# Interface edits in a minibinder against a MerR family regulator

The binder covered a largely helical surface of a MerR family transcriptional regulator from Nitrospirota, where two helices and the loop between them formed a hydrophobic patch bordered by charged side chains. The binder itself was a helical minibinder of 90 residues.

Target sequence: MNDDSKPSLEQVTAEIITFGRIRREEVCTRLGIGEDMLEVCLQWEIIQPPEPDPQGMMLFPEDALDRLSRGLRLHRDLGINWPGVSVALELLDRIEELEQQIHNLSNQ

Starting binder sequence: MELEKKLKELEKLEKKFKKLLEKAPDGDDIIKLIFNEKDLKEAKKLYDKKMGGKDVSGEDFAKSFFDEEKQEILIEIFRVRREIKELENQ

Predicted complex (target, then binder):
């Protein structure tokens, strides 16, 4: 009765590590982009490549879709070149973090 | 007279530029970056790093953010701002 209803510790650990992670192919599918475009985004650090798991699979965090989507809009809709998109996203992240810190302090 | 005329010209150019950015969902955030001198200086430092450490001119850096249509408007904004500063120093 204990055989197939209880995953091993290794299986539970692997499920925790991969939970909420997205395969590269799924990132491309959900954003409607090709692998070449994802490589450009990695090259310009629009998104950081995740550390590969032991099997060598590249798994992205769930918030990678939002960041990639934002970078694609900056490039496509505003005409910003890829180095500029990379810089803009990095600075917007810093500004949003600081604004959140200020908001939290004002509510104390 | 001449100063007021240049100030009106600047206002029209900046409105035109902002209108192009507001069409995109993230345009307001980019407006904040471009019209804040501190953020623009930090952006330039990061851009130089990504370009292999080259010291890109401030105007060339600002133009890297945009396509040709927006670049042309931004160049005119910089020109008019210089002319306004020259008139204010008379």
């Amino acid at each position: 009765m204990n055989d197939d209803s209880k995953p091993s510790l290794e299986q539970v650990t692997a499920e925790i590590i991969t939970f909420g992670r997205i395969r590269r192919e799924e990132v491309c599918t959900r954003l409607g982009i090709g692998e070449d475009m994802l490589e450009v985004c990695l090259q310009w650090e629009i998104i950081q490549p995740p550390e590969p798991d032991p099997q060598g699979m590249m798994l992205f965090p769930e918030d990678a879709l939002d960041r990639l989507s934002r970078g694609l809009r900056l490039h496509r809709d505003l005409g910003i070149n890829w180095p500029g998109v990379s810089v803009a996203l990095e600075l917007l992240d810093r500004i949003e973090e600081l604004e959140q810190q200020i908001h939290n302090l004002s509510n104390q | 007279m001449e100063l007021e005329k240049k100030l009106k010209e600047l206002e029209k150019l900046e409105k035109k530029f902002k209108k192009l950015l507001e069409k995109a969902p993230d345009g307001d955030d980019i407006i904040k970056l471009i019209f804040n001198e501190k953020d623009l200086k930090e952006a330039k430092k990061l851009y130089d790093k990504k370009m292999g450490g080259k010291d890109v001119s401030g105007e060339d850096f600002a133009k890297s953010f945009f396509d040709e249509e927006k670049q042309e408007i931004l160049i005119e904004i910089f020109r008019v701002r210089r002319e306004i500063k020259e008139l204010e120093n008379q």

Binder helix 2 lay against target Leu74, Leu78, Ile80, Ala88, Leu91 and Leu92. Helix 3 ran along the target from Pro83 to Arg94, while helix 4 and the following loop met the target loop from Gly79 to Asn81. All structures and effects described here came from computation, not from experiment. Each mutant was made from, and compared with, the best design up to that point, called the parent.

## 1. Leucine 33 to aspartate

For leucine 33 to aspartate, binding was predicted to be weakened relative to the parent. Leu33, in binder helix 2, had rested on target Ala88, Leu91 and Leu92, and the mutant could not be placed reliably on the target. Burying a carboxylate among nonpolar side chains was probably too costly.

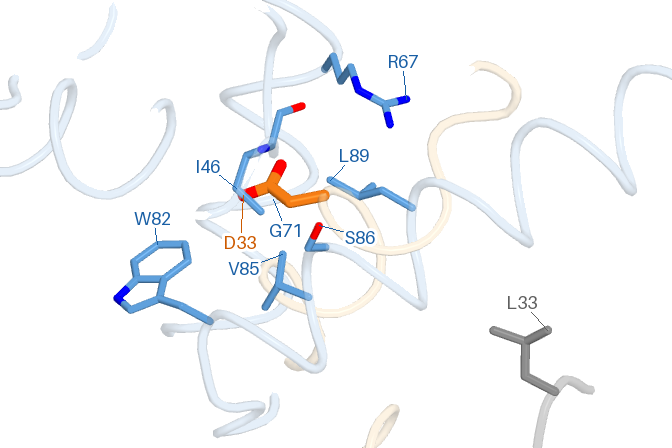
Leucine 33 to aspartate, overlaid on the parent's pose, with the old side chain in gray, the new one in orange and target residues, including Trp82, Val85 and Leu89, in blue. The close-ups each come from a single predicted structure, whose polar contacts are dashed; only those that persist from model to model count as bonds in the text.

## 2. Serine 64 to glutamine

The serine 64 to glutamine mutant was expected to be less able to bind the target. Ser64, in binder helix 4, had formed a backbone hydrogen bond with target Asn81, whereas the mutant had no dependable binding mode. A longer side chain may have been hard to accommodate so near the target loop.

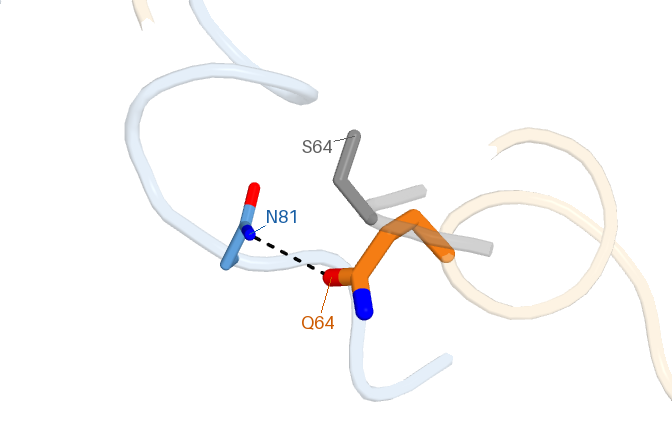
Serine 64 to glutamine, beside target Asn81.

## 3. Phenylalanine 65 to tyrosine

After the edit of phenylalanine 65 to tyrosine, the predicted affinity was lower. The ring, in binder helix 4, had lain against target Ile80 and Gly84, and with tyrosine the arrangement of the complex became uncertain. The added hydroxyl presumably lacked either room or a polar partner.

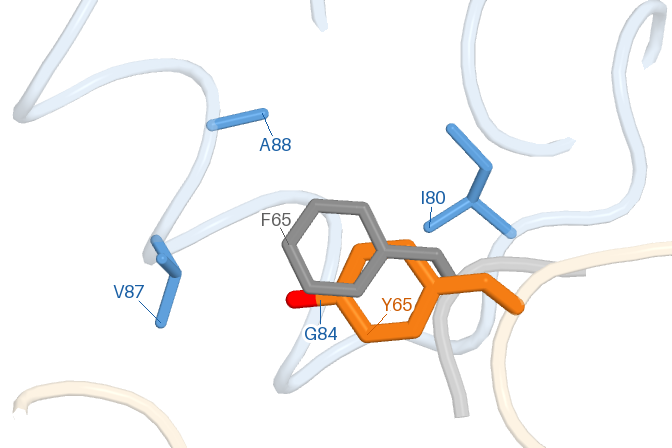
Phenylalanine 65 to tyrosine, with target Ile80, Gly84, Val87 and Ala88.

## 4. Tyrosine 47 to valine

With tyrosine 47 changed to valine, the complex was predicted to form less readily. Tyr47, in binder helix 3, had covered target Pro83, Gly84 and Val87, and no convincing complex emerged without it. Valine was likely too short to span the surface that the ring had covered.

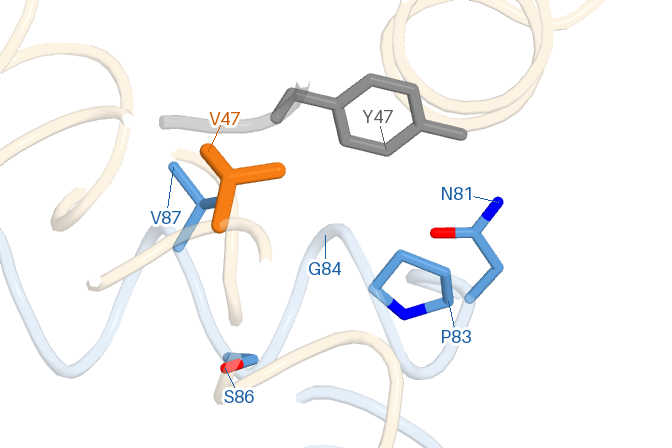
Tyrosine 47 to valine, overlaid on the parent's pose, with target Asn81, Pro83, Gly84 and Val87.

## 5. Glutamate 42 to aspartate

Glutamate 42 was changed to aspartate, and the computed outcome for binding was essentially no change. Glu42, in binder helix 3, had touched target Leu91 and formed a salt bridge with Arg94. The shorter aspartate held neither contact, which suggested that they contributed little. The edit was not retained.

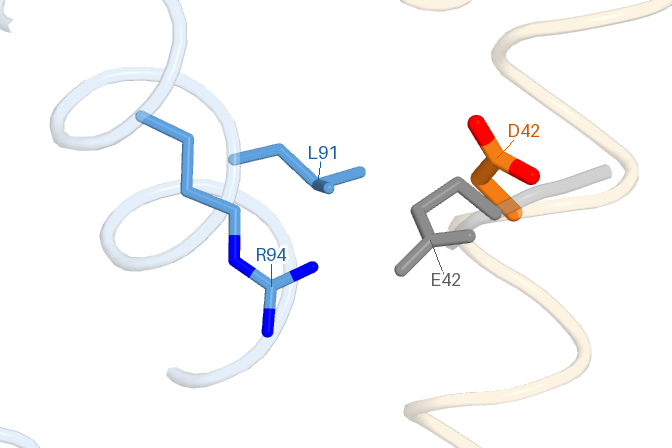
Glutamate 42 to aspartate, with target Leu91 and Arg94.

## 6. Isoleucine 30 to threonine

Changing isoleucine 30 to threonine was predicted to make binding weaker. Ile30, in binder helix 2, had nestled among target Leu74, Leu78 and Ile80, and the mutant's position on the target was poorly defined. A smaller, more polar residue probably filled this hydrophobic site less well.

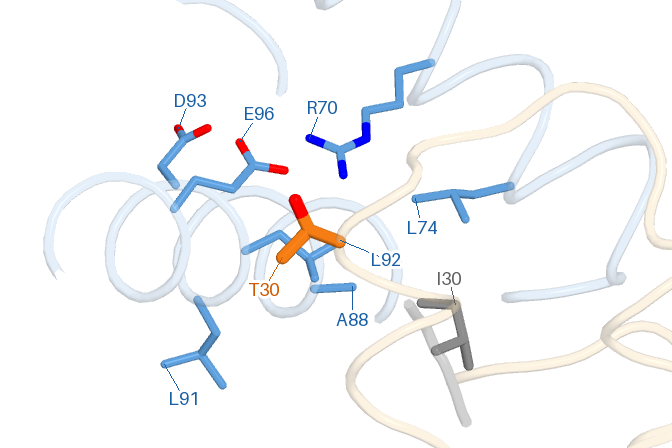
Isoleucine 30 to threonine, overlaid on the parent's pose, with target residues including Leu74, Ala88, Leu91 and Leu92.

## 7. Aspartate 29 to asparagine and lysine 50 to asparagine

For aspartate 29 to asparagine together with lysine 50 to asparagine, modelled binding was weakened relative to the parent. Binder Asp29 had paired with target Arg70 and touched Leu92. Binder Lys50 had formed salt bridges with target Glu45 and Glu90 and a hydrogen bond with Ser86. No reliable complex was obtained. Loss of charge pairing was a plausible cause, although neither edit was tested alone.

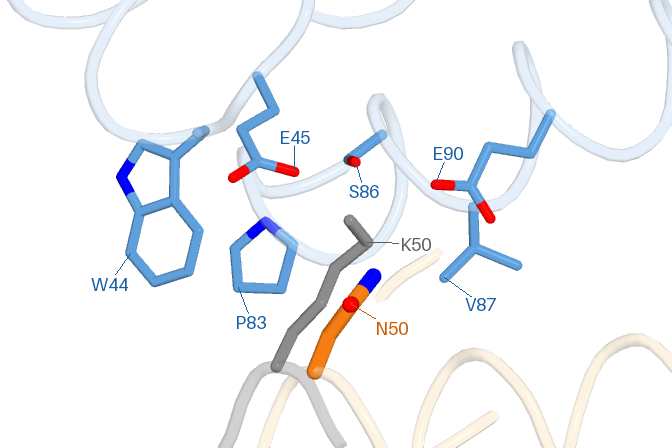
Lysine 50 to asparagine, with target residues including Glu45, Ser86 and Glu90.

## 8. Leucine 21 to threonine

The leucine 21 to threonine mutant was expected to be about as able to bind as the parent. Threonine, in binder helix 1, touched target Leu78 as leucine had, although binder Lys70 lost its hydrogen bond to the backbone of that residue. The position appeared tolerant of a smaller side chain, and the parent was kept.

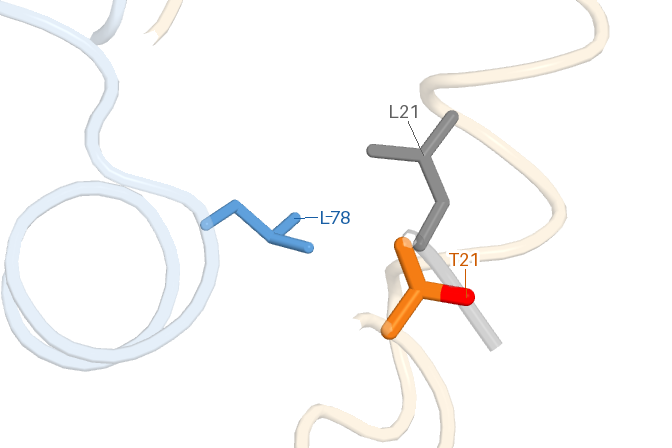
Leucine 21 to threonine, beside target Leu78.

## 9. Leucine 33 to isoleucine

After the edit of leucine 33 to isoleucine, the predicted affinity was much higher. Isoleucine met the same target residues, Ala88, Leu91 and Leu92, and neighboring binder Lys32 gained a salt bridge with target Glu99. Together with the aspartate result, this suggested that the site needed a hydrophobic residue and was sensitive to its shape, with branching nearer the backbone perhaps seating helix 2 better. This mutant became the parent.

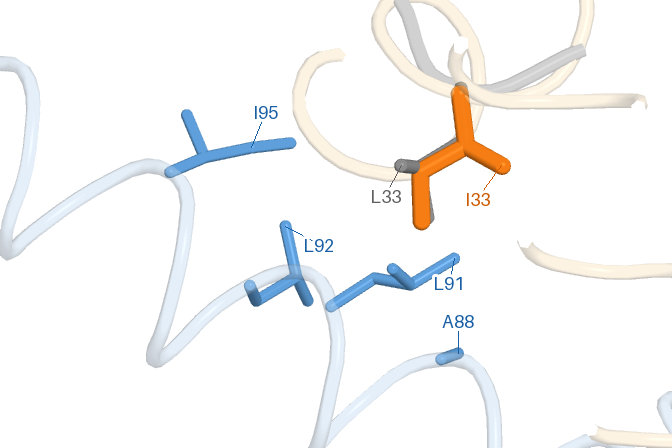
Leucine 33 to isoleucine, with target Ala88, Leu91, Leu92 and Ile95.

## 10. Glutamate 42 to glycine and aspartate 67 to glycine

With glutamate 42 and aspartate 67 each changed to glycine, the complex was predicted to form far less readily. Binder Glu42 had touched target Leu91, and binder Asp67, in the loop after helix 4, had shared a main-chain hydrogen bond with target Gly79. The mutant found no well-defined placement. Glycine may have loosened the helix, the loop or both.

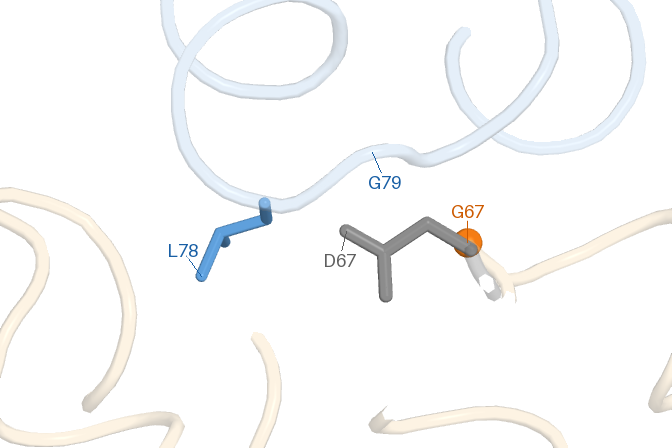
Aspartate 67 to glycine, with target Leu78 and Gly79.

## 11. Leucine 46 to lysine

Leucine 46 was changed to lysine, with no appreciable change in computed binding. Leu46, in binder helix 3, had contacted target Val87, Glu90 and Leu91. Lysine still lay against the two nonpolar residues and formed a salt bridge with Glu90, its long aliphatic stem apparently standing in for leucine. Elsewhere, binder Ala24 reached target Asp77, while binder Tyr47 parted from target Val87. The edit was not carried forward.

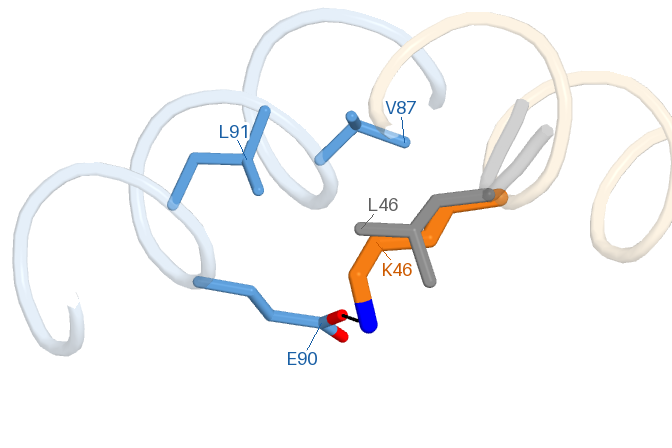
Leucine 46 to lysine, with target Val87, Glu90 and Leu91.

## 12. Tyrosine 47 to phenylalanine

Changing tyrosine 47 to phenylalanine was predicted to make binding weaker. In this parent, Tyr47 formed a hydrogen bond with target Asn81. Phenylalanine remained on target Pro83 and Val87 but lost that bond and the contact with Gly84. Binder Phe65 gained contact with target Val87, but binder Lys32 and Met51 separated from target Glu99 and Pro83, respectively. Given the earlier valine result, both ring and hydroxyl appeared useful.

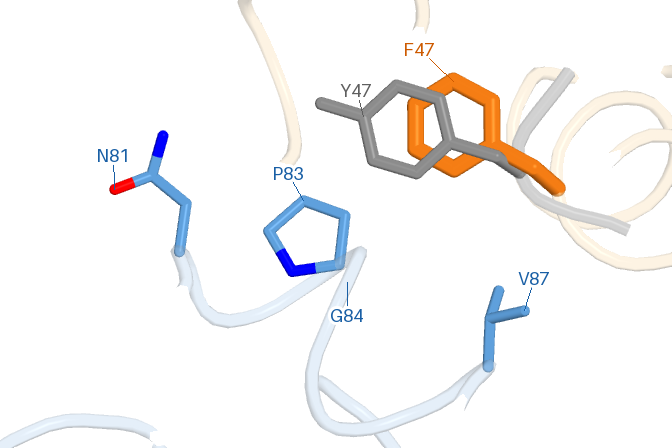
Tyrosine 47 to phenylalanine, with target Asn81, Pro83, Gly84 and Val87.

## 13. Aspartate 29 to glutamate and tyrosine 47 to phenylalanine

For aspartate 29 to glutamate combined with tyrosine 47 to phenylalanine, predicted binding was greatly weakened relative to the parent. The original residues had bonded to target Arg70 and Asn81, respectively, and the mutant gave no trustworthy complex. Because phenylalanine alone had cost less, the longer acid probably added to the loss, perhaps by pairing poorly with Arg70.

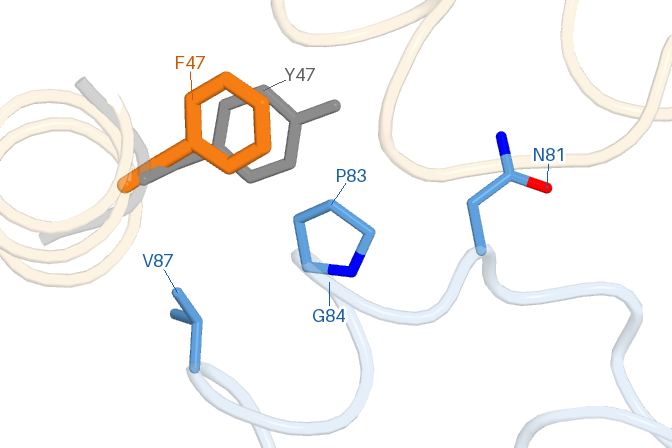
The tyrosine 47 to phenylalanine edit of this mutant, with target Asn81, Pro83, Gly84 and Val87.

## 14. Phenylalanine 65 to histidine and phenylalanine 66 to threonine

The mutant carrying phenylalanine 65 to histidine and phenylalanine 66 to threonine was expected to be far less able to bind. Both rings had pressed against target Ile80, and binder Phe65 also touched target Gly84 and shared a main-chain hydrogen bond with Asn81. The binding mode became uncertain, probably because the more polar pair covered Ile80 poorly, although their effects could not be separated.

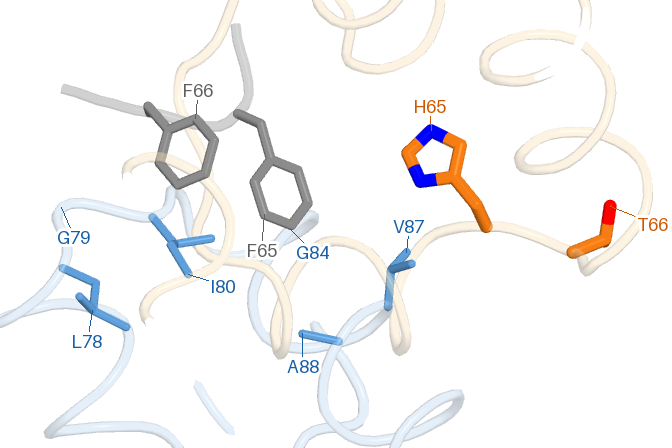
Phenylalanine 65 to histidine and phenylalanine 66 to threonine, overlaid on the parent's pose, with target residues including Leu78, Ile80 and Gly84.

## 15. Alanine 24 to isoleucine and alanine 43 to methionine

After the edits of alanine 24 to isoleucine and alanine 43 to methionine, the modelled affinity was lower. Binder loop residue 24 kept its contact with target Leu78 and added Asp77. In helix 3, Ala43 had only grazed target Val87 and Leu91, whereas methionine lay on Val87 and Ala88. The salt bridge from binder Lys32 to target Glu99 was lost, so extra bulk at either site may have shifted the binder.

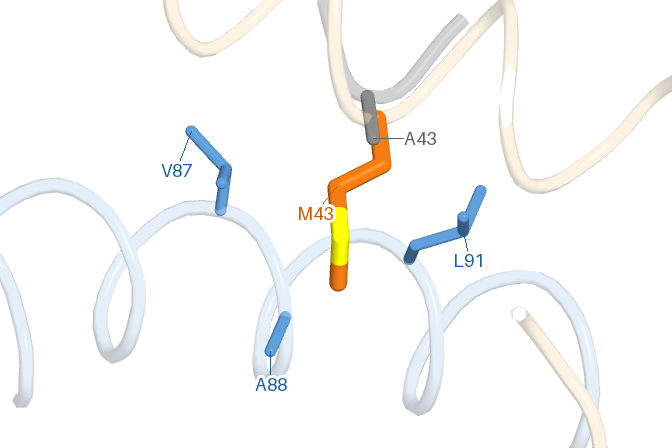
Alanine 43 to methionine, with target Val87, Ala88 and Leu91.

## 16. Glycine 58 to alanine

With glycine 58 changed to alanine, the complex was predicted to form much less readily. Neither residue, in binder helix 4, made a persistent contact with the target, so direct contacts did not explain the result. Binder Tyr47, however, lost its hydrogen bond to target Asn81 and its contact with Gly84. The added methyl group may have disturbed the binder's own geometry.

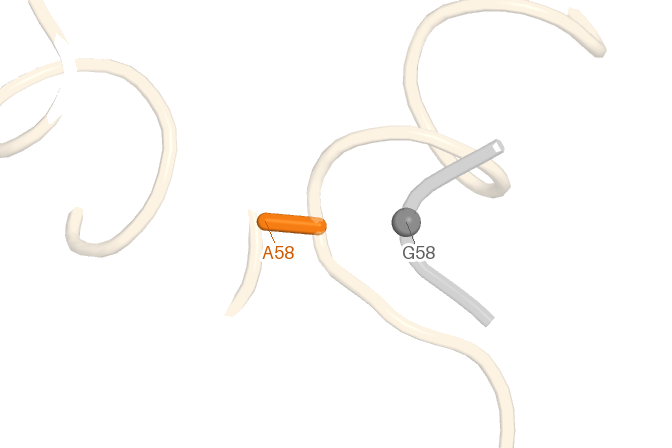
Glycine 58 to alanine, with no target residue near enough to be drawn.

## 17. Leucine 46 to lysine and serine 64 to proline

Leucine 46 was changed to lysine and serine 64 to proline, and the computed outcome for binding was a steep decline. The leucine had contacted target Val87, Glu90 and Leu91, and the serine had bonded to Asn81. The mutant could not be positioned with confidence. Since lysine alone had been tolerated, proline was the likelier cause, possibly by distorting helix 4 beside the target loop.

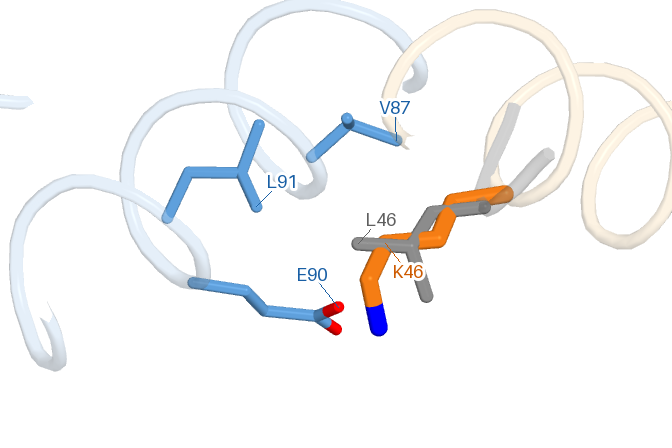
Leucine 46 to lysine in this mutant, with target Val87, Glu90 and Leu91.

## 18. Aspartate 39 to asparagine and glutamine 71 to alanine

Changing aspartate 39 to asparagine and glutamine 71 to alanine was predicted to make binding stronger. Asp39, in binder helix 3, had only skimmed target Leu91 and Ile95, whereas asparagine settled against Ile95. Residue 71, in helix 5, had no lasting target contact before or after. A neutral amide may have suited the nonpolar surface, or alanine may have stabilized its helix, but neither edit was isolated. Although binder Asp26 now lay near the like-charged target Asp77, this mutant became the parent.

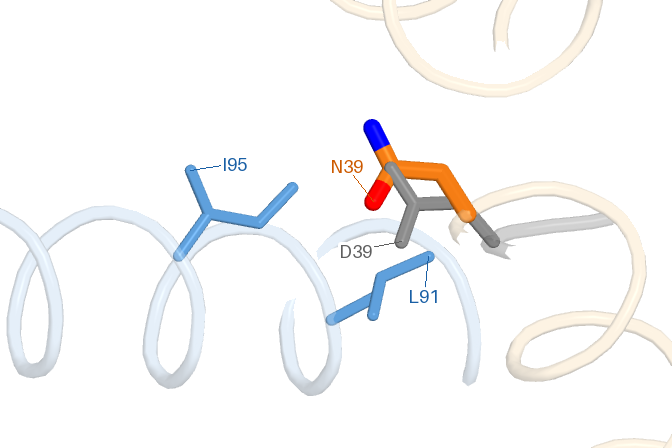
Aspartate 39 to asparagine, with target Leu91 and Ile95.

## 19. Aspartate 67 to proline

For aspartate 67 to proline, binding was predicted to be improved relative to the parent. The main-chain hydrogen bond with target Gly79 gave way to packing of the proline against Leu78 and Gly79, and binder Lys70 lost its hydrogen bond to the target Leu78 backbone. Nonpolar contact and a stiffer loop may have outweighed those losses, consistent with the poor showing of the double mutant that had glycine here. The edit was retained.

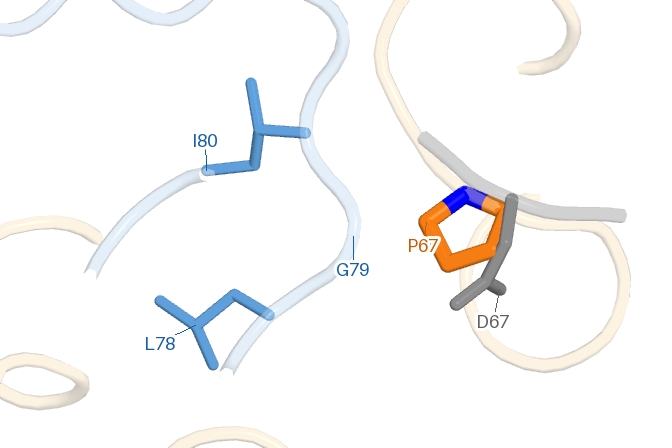
Aspartate 67 to proline, with target Leu78, Gly79 and Ile80.

## The resulting design and the target's preferences

The best design overall carried leucine 33 to isoleucine, aspartate 39 to asparagine, aspartate 67 to proline and glutamine 71 to alanine. It was predicted to bind far better than the starting design, and its interface was modelled with confidence.

Final binder sequence: MELEKKLKELEKLEKKFKKLLEKAPDGDDIIKIIFNEKNLKEAKKLYDKKMGGKDVSGEDFAKSFFPEEKAEILIEIFRVRREIKELENQ

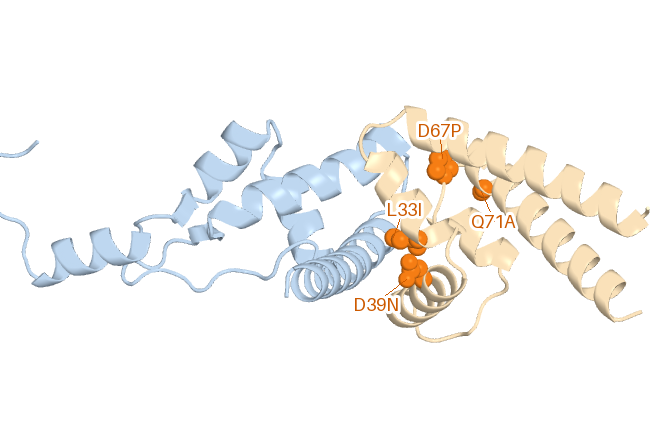
The whole final complex, with the target in pale blue, the binder in pale orange and the side chains that differ from the start as orange spheres.

The predictions favored a closely fitted hydrophobic center: binder Ile30 on target Leu74, Leu78 and Ile80, binder Ile33 on target Ala88, Leu91 and Leu92, and binder Phe65 and Phe66 over target Ile80. Along the target loop, they favored binder Tyr47 and Ser64 as hydrogen-bonding partners of Asn81, and a rigid binder Pro67 against Leu78 and Gly79. Binder Gly58 mattered despite lying away from the target. On the evidence of paired edits only, they also favored a short acid at 29 facing target Arg70, lysine at 50 facing target Glu45, and asparagine at 39 together with alanine at 71.

Binder positions 21, 42 and 46 tolerated the single edits tried. The predictions argued against charge or added polarity in the hydrophobic center, loss of the ring or hydroxyl at 47, and glutamine or proline at 64. They likewise disfavored glycines at 42 and 67 together and added bulk at 24 and 43 together, the latter even though it created new contacts.